Mutations in a minibinder against an NlpC/P60 domain-containing protein

The target is an NlpC/P60 domain-containing protein from Pseudomonadota.

Target sequence: MRRSLTLLCWLGIATLATGCGHKPVGGADGGEAAYRAAENAVRMVGAPYRYGGSTPNGFDCSGLVYYSYSRAGVRLPRSTDGLRRSTLPIAQSSLRRGDLVFFNQQGKRGSHVGIYLGNDEFVHAPSSGKTVHISTFGDRYWQRHFAGARRVESD

Starting minibinder, 65 residues: QMEFITFEEFMKMSREEQKDYIREMWGYDEEDAENFLKALEENPEKAKEIFDSKQEGLRKYRENQ

Structures and outcomes alike are computed: a prediction, not an assay, decides how each variant fares.

The first variant carries E45G+K54R, both in the binder's fourth helix. Glu45 has no lasting contact with the target, whereas Lys54 hydrogen-bonds to the backbone of target Arg43 and Val45 and lies against Gly46 and Ala47. With the starting design as the template, meaning the best design so far, the pair sharply lowers predicted affinity. No reliable binding mode emerges. Arginine's broad guanidinium group may fit the backbone site poorly, but the two mutations cannot be separated.

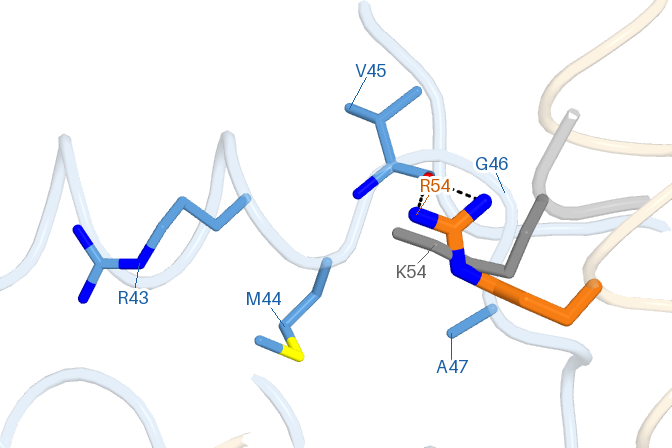
K54R beside target residues Arg43 to Ala47, with the old side chain in gray, the new one in orange and the target's residues in blue. Dashes in these pictures mark polar contacts in a single prediction; the text goes by what most predictions agree on, which may be fewer bonds.

W26Q replaces a tryptophan in the binder's second helix that only grazes target Arg43. Judged against the template, the variant's modelled hold is looser. Gln26 brushes target Arg43 and Met44, and the binder shifts. Its Gly27 and Leu58 gain contacts, but Tyr28 leaves target Met44, and Asp29 and Asp32 lose their salt bridges to target Arg71. An aromatic ring here may help position the binder's adjoining loop.

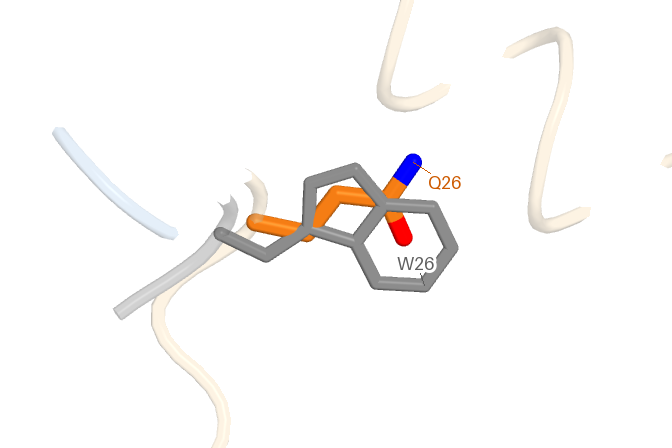
W26Q, with the old binder laid onto the new pose.

L58I+Y61N alters the end of the fourth helix, where Leu58 skims target Val45 and Tyr61 rests on target Val42 and Ile134. With these mutations, the binder is expected to bind less tightly. Its placement becomes uncertain. A small polar asparagine would probably cover that hydrophobic patch poorly, although Ile58 may contribute.

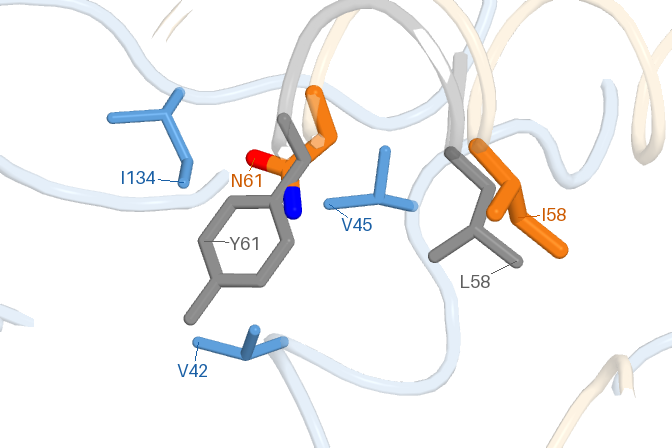
Y61N and L58I near target Val42, Val45 and Ile134.

Y61R changes only the tyrosine that covers target Val42 and Ile134. Against the template, this variant loses heavily on predicted affinity. No dependable pose is found. The loss belongs to position 61 alone, and suggests that a flexible, charged side chain cannot stand in for a ring on this nonpolar surface.

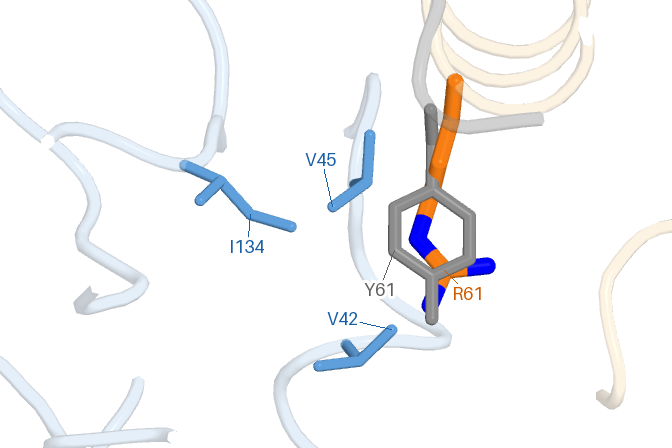
Y61R near target Val42, Val45 and Ile134.

K46E reverses the charge of a fourth-helix lysine that has no regular partner on the target. Grafting it onto the template improves the computed grip, and the variant becomes the new template. Glu46 forms a salt bridge with target Arg50. The likely gain is an attractive pairing where two positive charges previously lay in the same neighborhood.

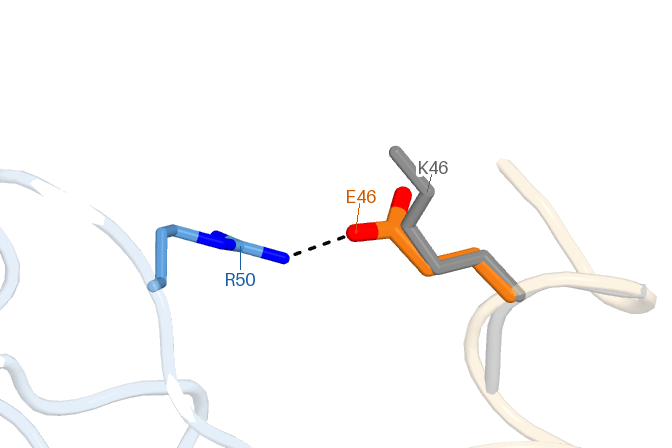
K46E and target Arg50, with the old binder laid onto the new pose.

R23H replaces a second-helix arginine that makes no sustained contact with the target. With the new template as the baseline, the mutation greatly lowers predicted affinity. His23 makes no such contact either, so the interface contacts do not explain the result.

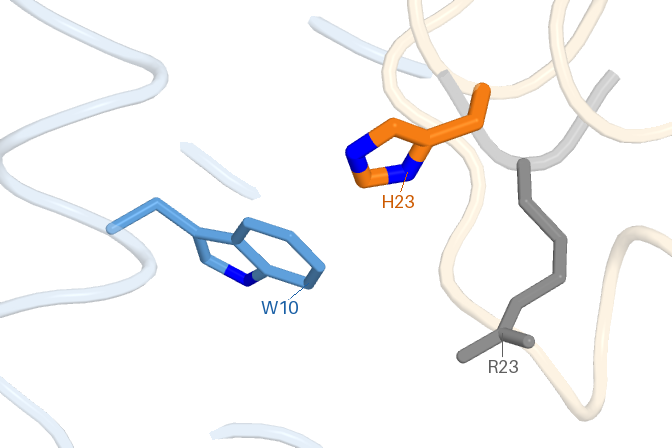
R23H, shown with target Trp10.

L58Y puts an aromatic ring in place of the binder leucine that skims target Val45. The variant's predicted hold is looser than the template's. Tyr58 only brushes target Val45 and Gly46, while contacts rearrange elsewhere. Binder Tyr28, Glu31 and Asp32 gain packing against target Arg43, Arg71 and Met44, respectively, but Tyr28 and Asp32 leave target Pro56, and binder Ile50 leaves target Pro48. The lost proline contacts may outweigh the gains.

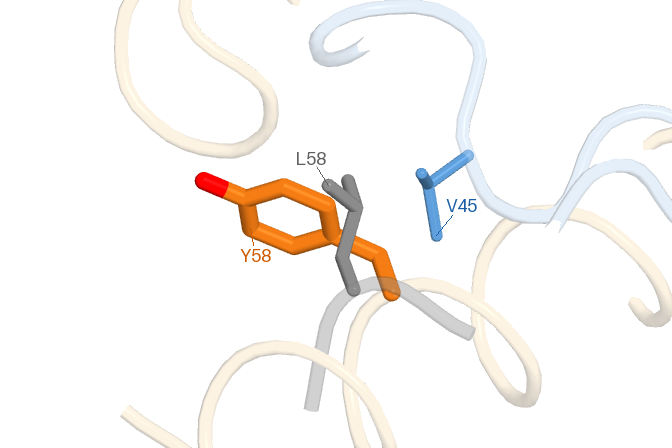
L58Y beside target Val45.

The next variant is D32E+S53Q+E63F. Asp32, in the third helix, lies against target Pro56, hydrogen-bonds to Tyr67 and pairs with Arg71. In the fourth helix, Ser53 hydrogen-bonds to the backbone of target Gly46, and Glu63 has no settled contact. With all three mutations, the binder is expected to bind much less tightly. The pose shifts: Glu32 keeps target Tyr67 and Arg71 and adds a salt bridge to Arg43, but leaves Pro56. Gln53 trades the backbone bond for contact with target Pro48, and Phe63 finds no partner. The longer side chains at 32 and 53 may upset a close fit that an extra salt bridge cannot restore.

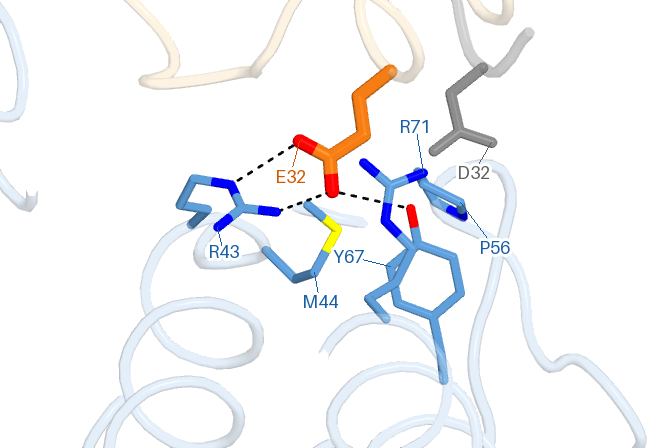
D32E among target Arg43, Met44, Pro56, Tyr67 and Arg71.

K54E reverses the charge of the binder lysine that bonds to the backbone of target Arg43 and Val45. Against the template, the variant loses by a wide margin on predicted affinity. It cannot be placed with confidence. Lysine's ammonium group can donate hydrogen bonds to backbone carbonyls, whereas a carboxylate cannot and would probably be repelled by them.

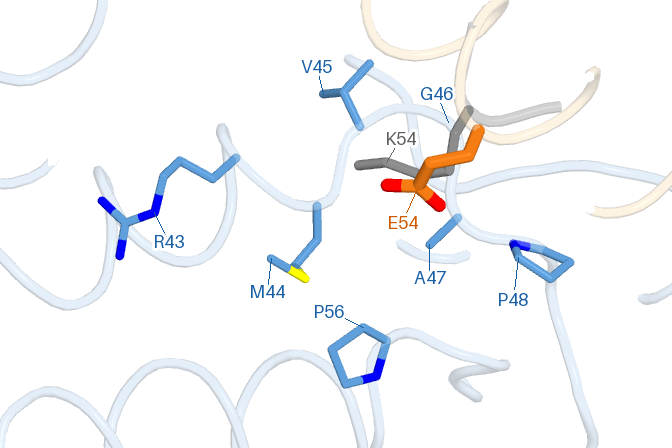
K54E laid onto the earlier design's pose, with target residues Arg43 to Pro48 and Pro56.

In F36N+I50V+E63W, the binder gives up third-helix Phe36, which grazes target Asn57, along with Ile50, which sits against target Pro48 and Asn57, and the unpartnered Glu63. Grafting the set onto the template greatly loosens its modelled grip. No clear binding mode remains. Losing the phenylalanine could weaken the binder's own packing, but no single mutation can be blamed.

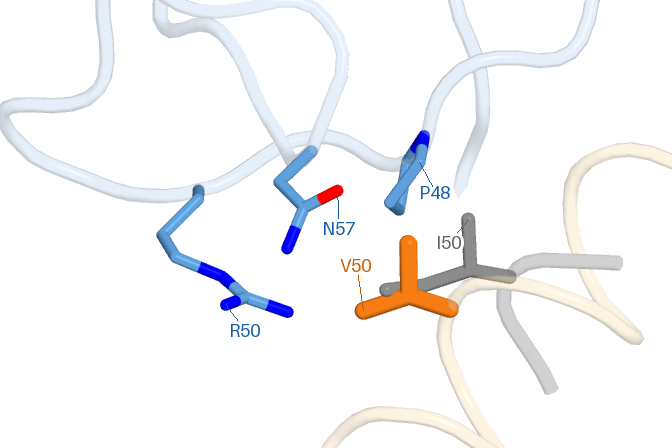
I50V near target Pro48, Arg50 and Asn57.

A39M lengthens a third-helix alanine that scarcely reaches target Asn57. Relative to the template, it raises predicted affinity and is carried forward. Met39 now packs against that asparagine, so the longer side chain probably fills space that a methyl group leaves open.

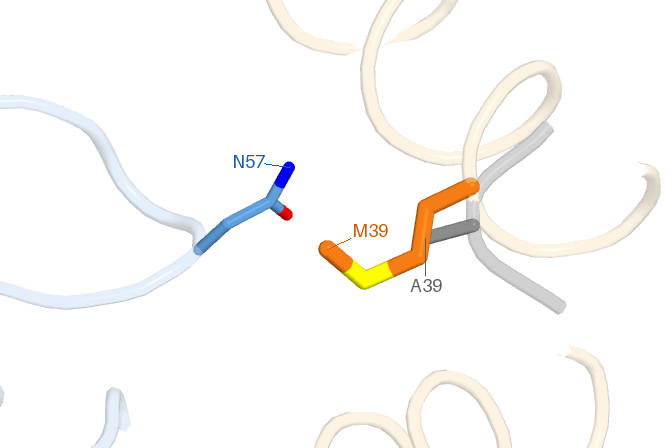
A39M beside target Asn57.

M39L+I50V changes that methionine together with binder Ile50, which shares target Asn57 with it and also meets Pro48. Judged against the template, the variant's computed hold is firmer, and both mutations are kept. Leu39 and Val50 retain the same partners. Binder Lys54 adds a hydrogen bond between its own backbone and that of target Gly46, and binder Tyr61 reaches target Val45. The more compact pair may let the fourth helix settle closer. Whichever mutation matters more, Val50 is evidently acceptable in this setting, despite its part in an earlier losing combination.

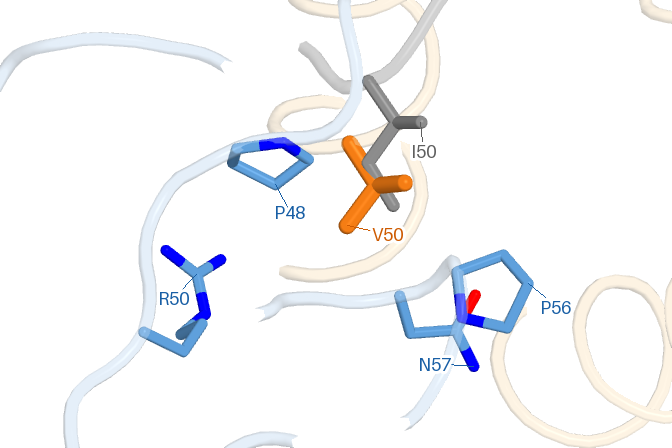
I50V with target Pro48, Arg50, Pro56 and Asn57.

D20R+W26Y+E56R replaces binder Asp20 and Glu56, in the second and fourth helices and without steady partners, and Trp26, which grazes target Arg43. With these mutations, the binder is expected to bind more tightly, and the variant becomes the template. Neither new arginine engages the target, and Tyr26 makes the same glancing contact, so the contacts leave the gain unexplained. Unlike the earlier glutamine, tyrosine does preserve a ring at position 26.

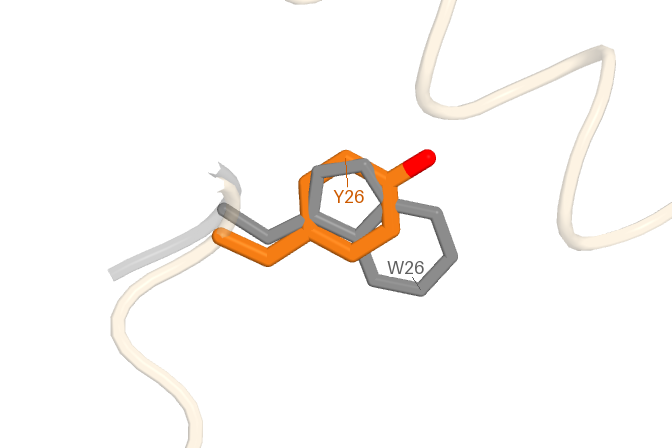
W26Y, with no target residue near enough to be drawn.

K54L puts a hydrophobic side chain in place of the binder lysine, which now bonds to the target backbone at Arg43, Val45 and Gly46. Against the template, the variant loses badly on computed affinity. Its position on the target is unresolved. Leucine brings no negative charge, yet fares poorly as glutamate does, which points to the missing ammonium group and its hydrogen bonds as the shared cause.

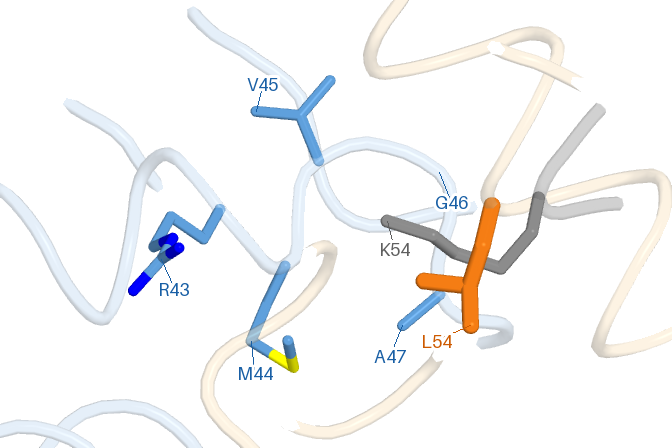
K54L beside target residues Arg43 to Ala47.

S53D replaces the binder serine that bonds to the backbone of target Gly46 and leans on Pro48. Grafting it onto the template loosens the predicted grip considerably. Asp53 touches target Pro48 and Thr131, but the backbone bond is gone, as it is with glutamine. The site seems to need a small hydroxyl group at just this distance from the helix.

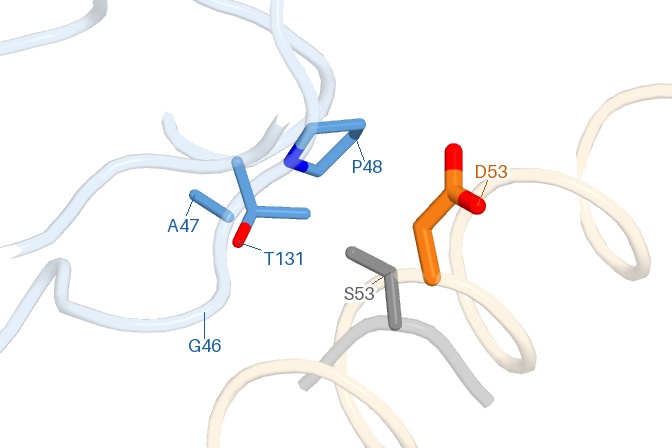
S53D with target Gly46, Ala47, Pro48 and Thr131.

N35Y+L58N+Y61L spans two binder helices. Asn35, in the third, lightly touches target Asn57; Leu58 skims target Val45 and Gly46; and Tyr61 covers target Val42, Val45 and Ile134. With the template as the baseline, the combination sharply lowers predicted affinity. Tyr35 gains packing against target Thr55 and Pro56 and a backbone hydrogen bond to Asn57. However, Asn58 only brushes target Val45, and Leu61 keeps that valine alone. Uncovering target Val42 and Ile134 is a plausible cost, consistent with the other replacements of Tyr61, though it is not isolated here.

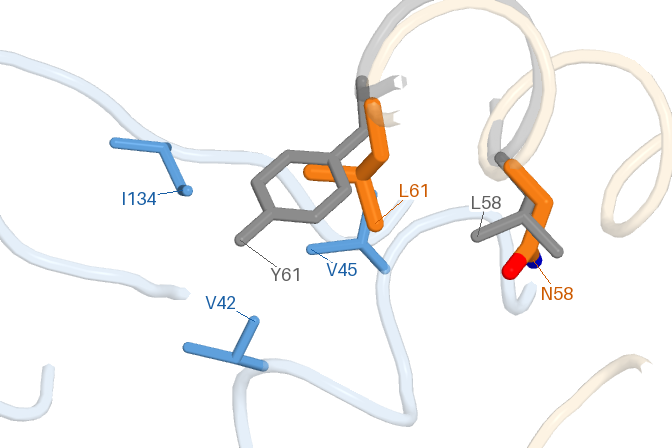
Y61L and L58N near target Val42, Val45 and Ile134.

D29N+F36Y neutralizes a binder loop aspartate that pairs with target Arg71 and adds a hydroxyl to Phe36, at the fringe of target Asn57. Judged against the template, the modelled hold is far looser. Asn29 hardly meets the arginine, and Tyr36 only grazes target Pro56 and Asn57. Binder Glu31 also loses a salt bridge to target Arg71, and binder Ser53 parts from target Gly46 and Pro48. Weaker charge pairing is a likely cause, although the larger ring may also disturb the fit.

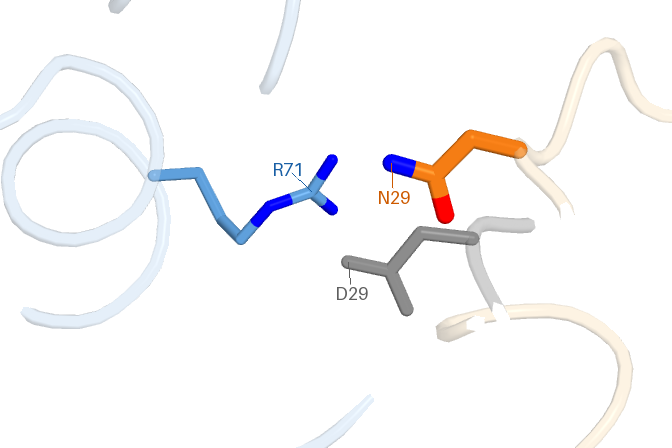
D29N beside target Arg71.

N35W+V50E+S53D enlarges binder Asn35, at the edge of target Asn57, and makes two other positions acidic. Of these, Val50 lies against target Pro48 and Asn57, and Ser53 engages target Gly46 and Pro48. With this set, the binder is expected to bind far less tightly. No trustworthy pose results. S53D is already damaging alone, and a second carboxylate beside the target's proline probably adds a cost for shedding water.

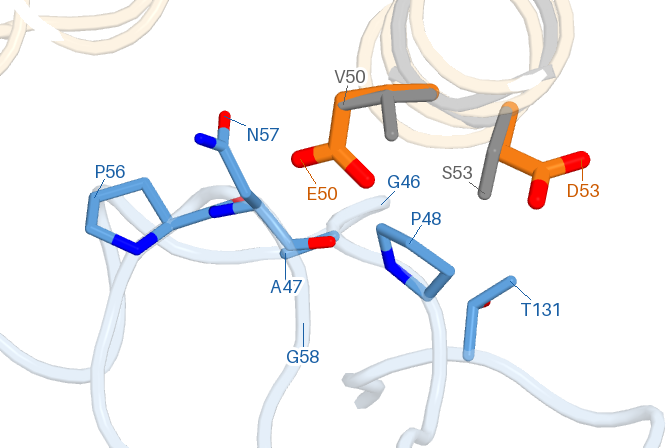
V50E and S53D laid onto the earlier design's pose, with target residues including Gly46, Pro48, Asn57 and Thr131.

The best design overall is the template formed by D20R+W26Y+E56R. It differs from the start by D20R+W26Y+A39L+K46E+I50V+E56R and is predicted to bind far better, through a confidently modelled interface.

Final sequence: QMEFITFEEFMKMSREEQKRYIREMYGYDEEDAENFLKLLEENPEEAKEVFDSKQRGLRKYRENQ

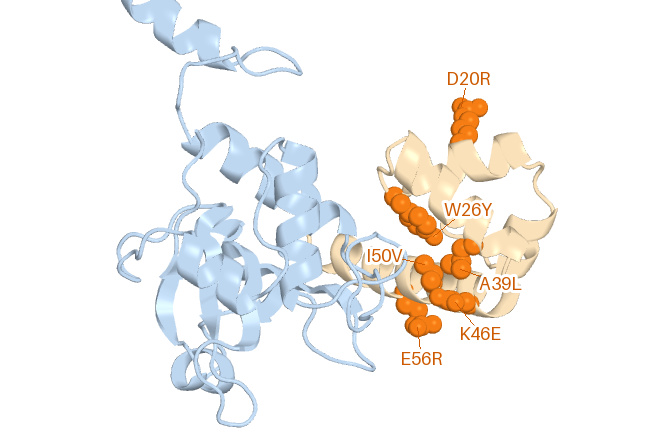
The whole final complex, with the target in pale blue, the binder in pale orange and the side chains that differ from the start as orange spheres.

The predictions favor a binder that recognizes the target's backbone from Arg43 to Gly46 through a lysine at position 54 and a serine at 53, and that covers target Val42, Val45 and Ile134 with a tyrosine at 61. They favor acidic side chains opposite two target arginines: binder Asp29, Glu31 and Asp32 around Arg71, and binder Glu46 facing Arg50. Binder Asp32 also bonds to target Tyr67, while binder Tyr28 rests on target Met44 and Pro56. Nonpolar side chains of moderate size, best as the pair Leu39 and Val50, suit the surface formed by target Pro48 and Asn57, and an aromatic residue at binder position 26 appears useful despite little direct contact.

The same predictions argue against replacing binder Lys54, Ser53 or Tyr61, against tyrosine at 58 and, for reasons the contacts do not reveal, against histidine at 23. Neutralizing Asp29, lengthening Asp32 and placing a charge at 50 also look unfavorable, though each is seen only in combination. Added contacts tend to help when the existing hydrogen bonds, salt bridges and packing survive, and not when they come at their expense.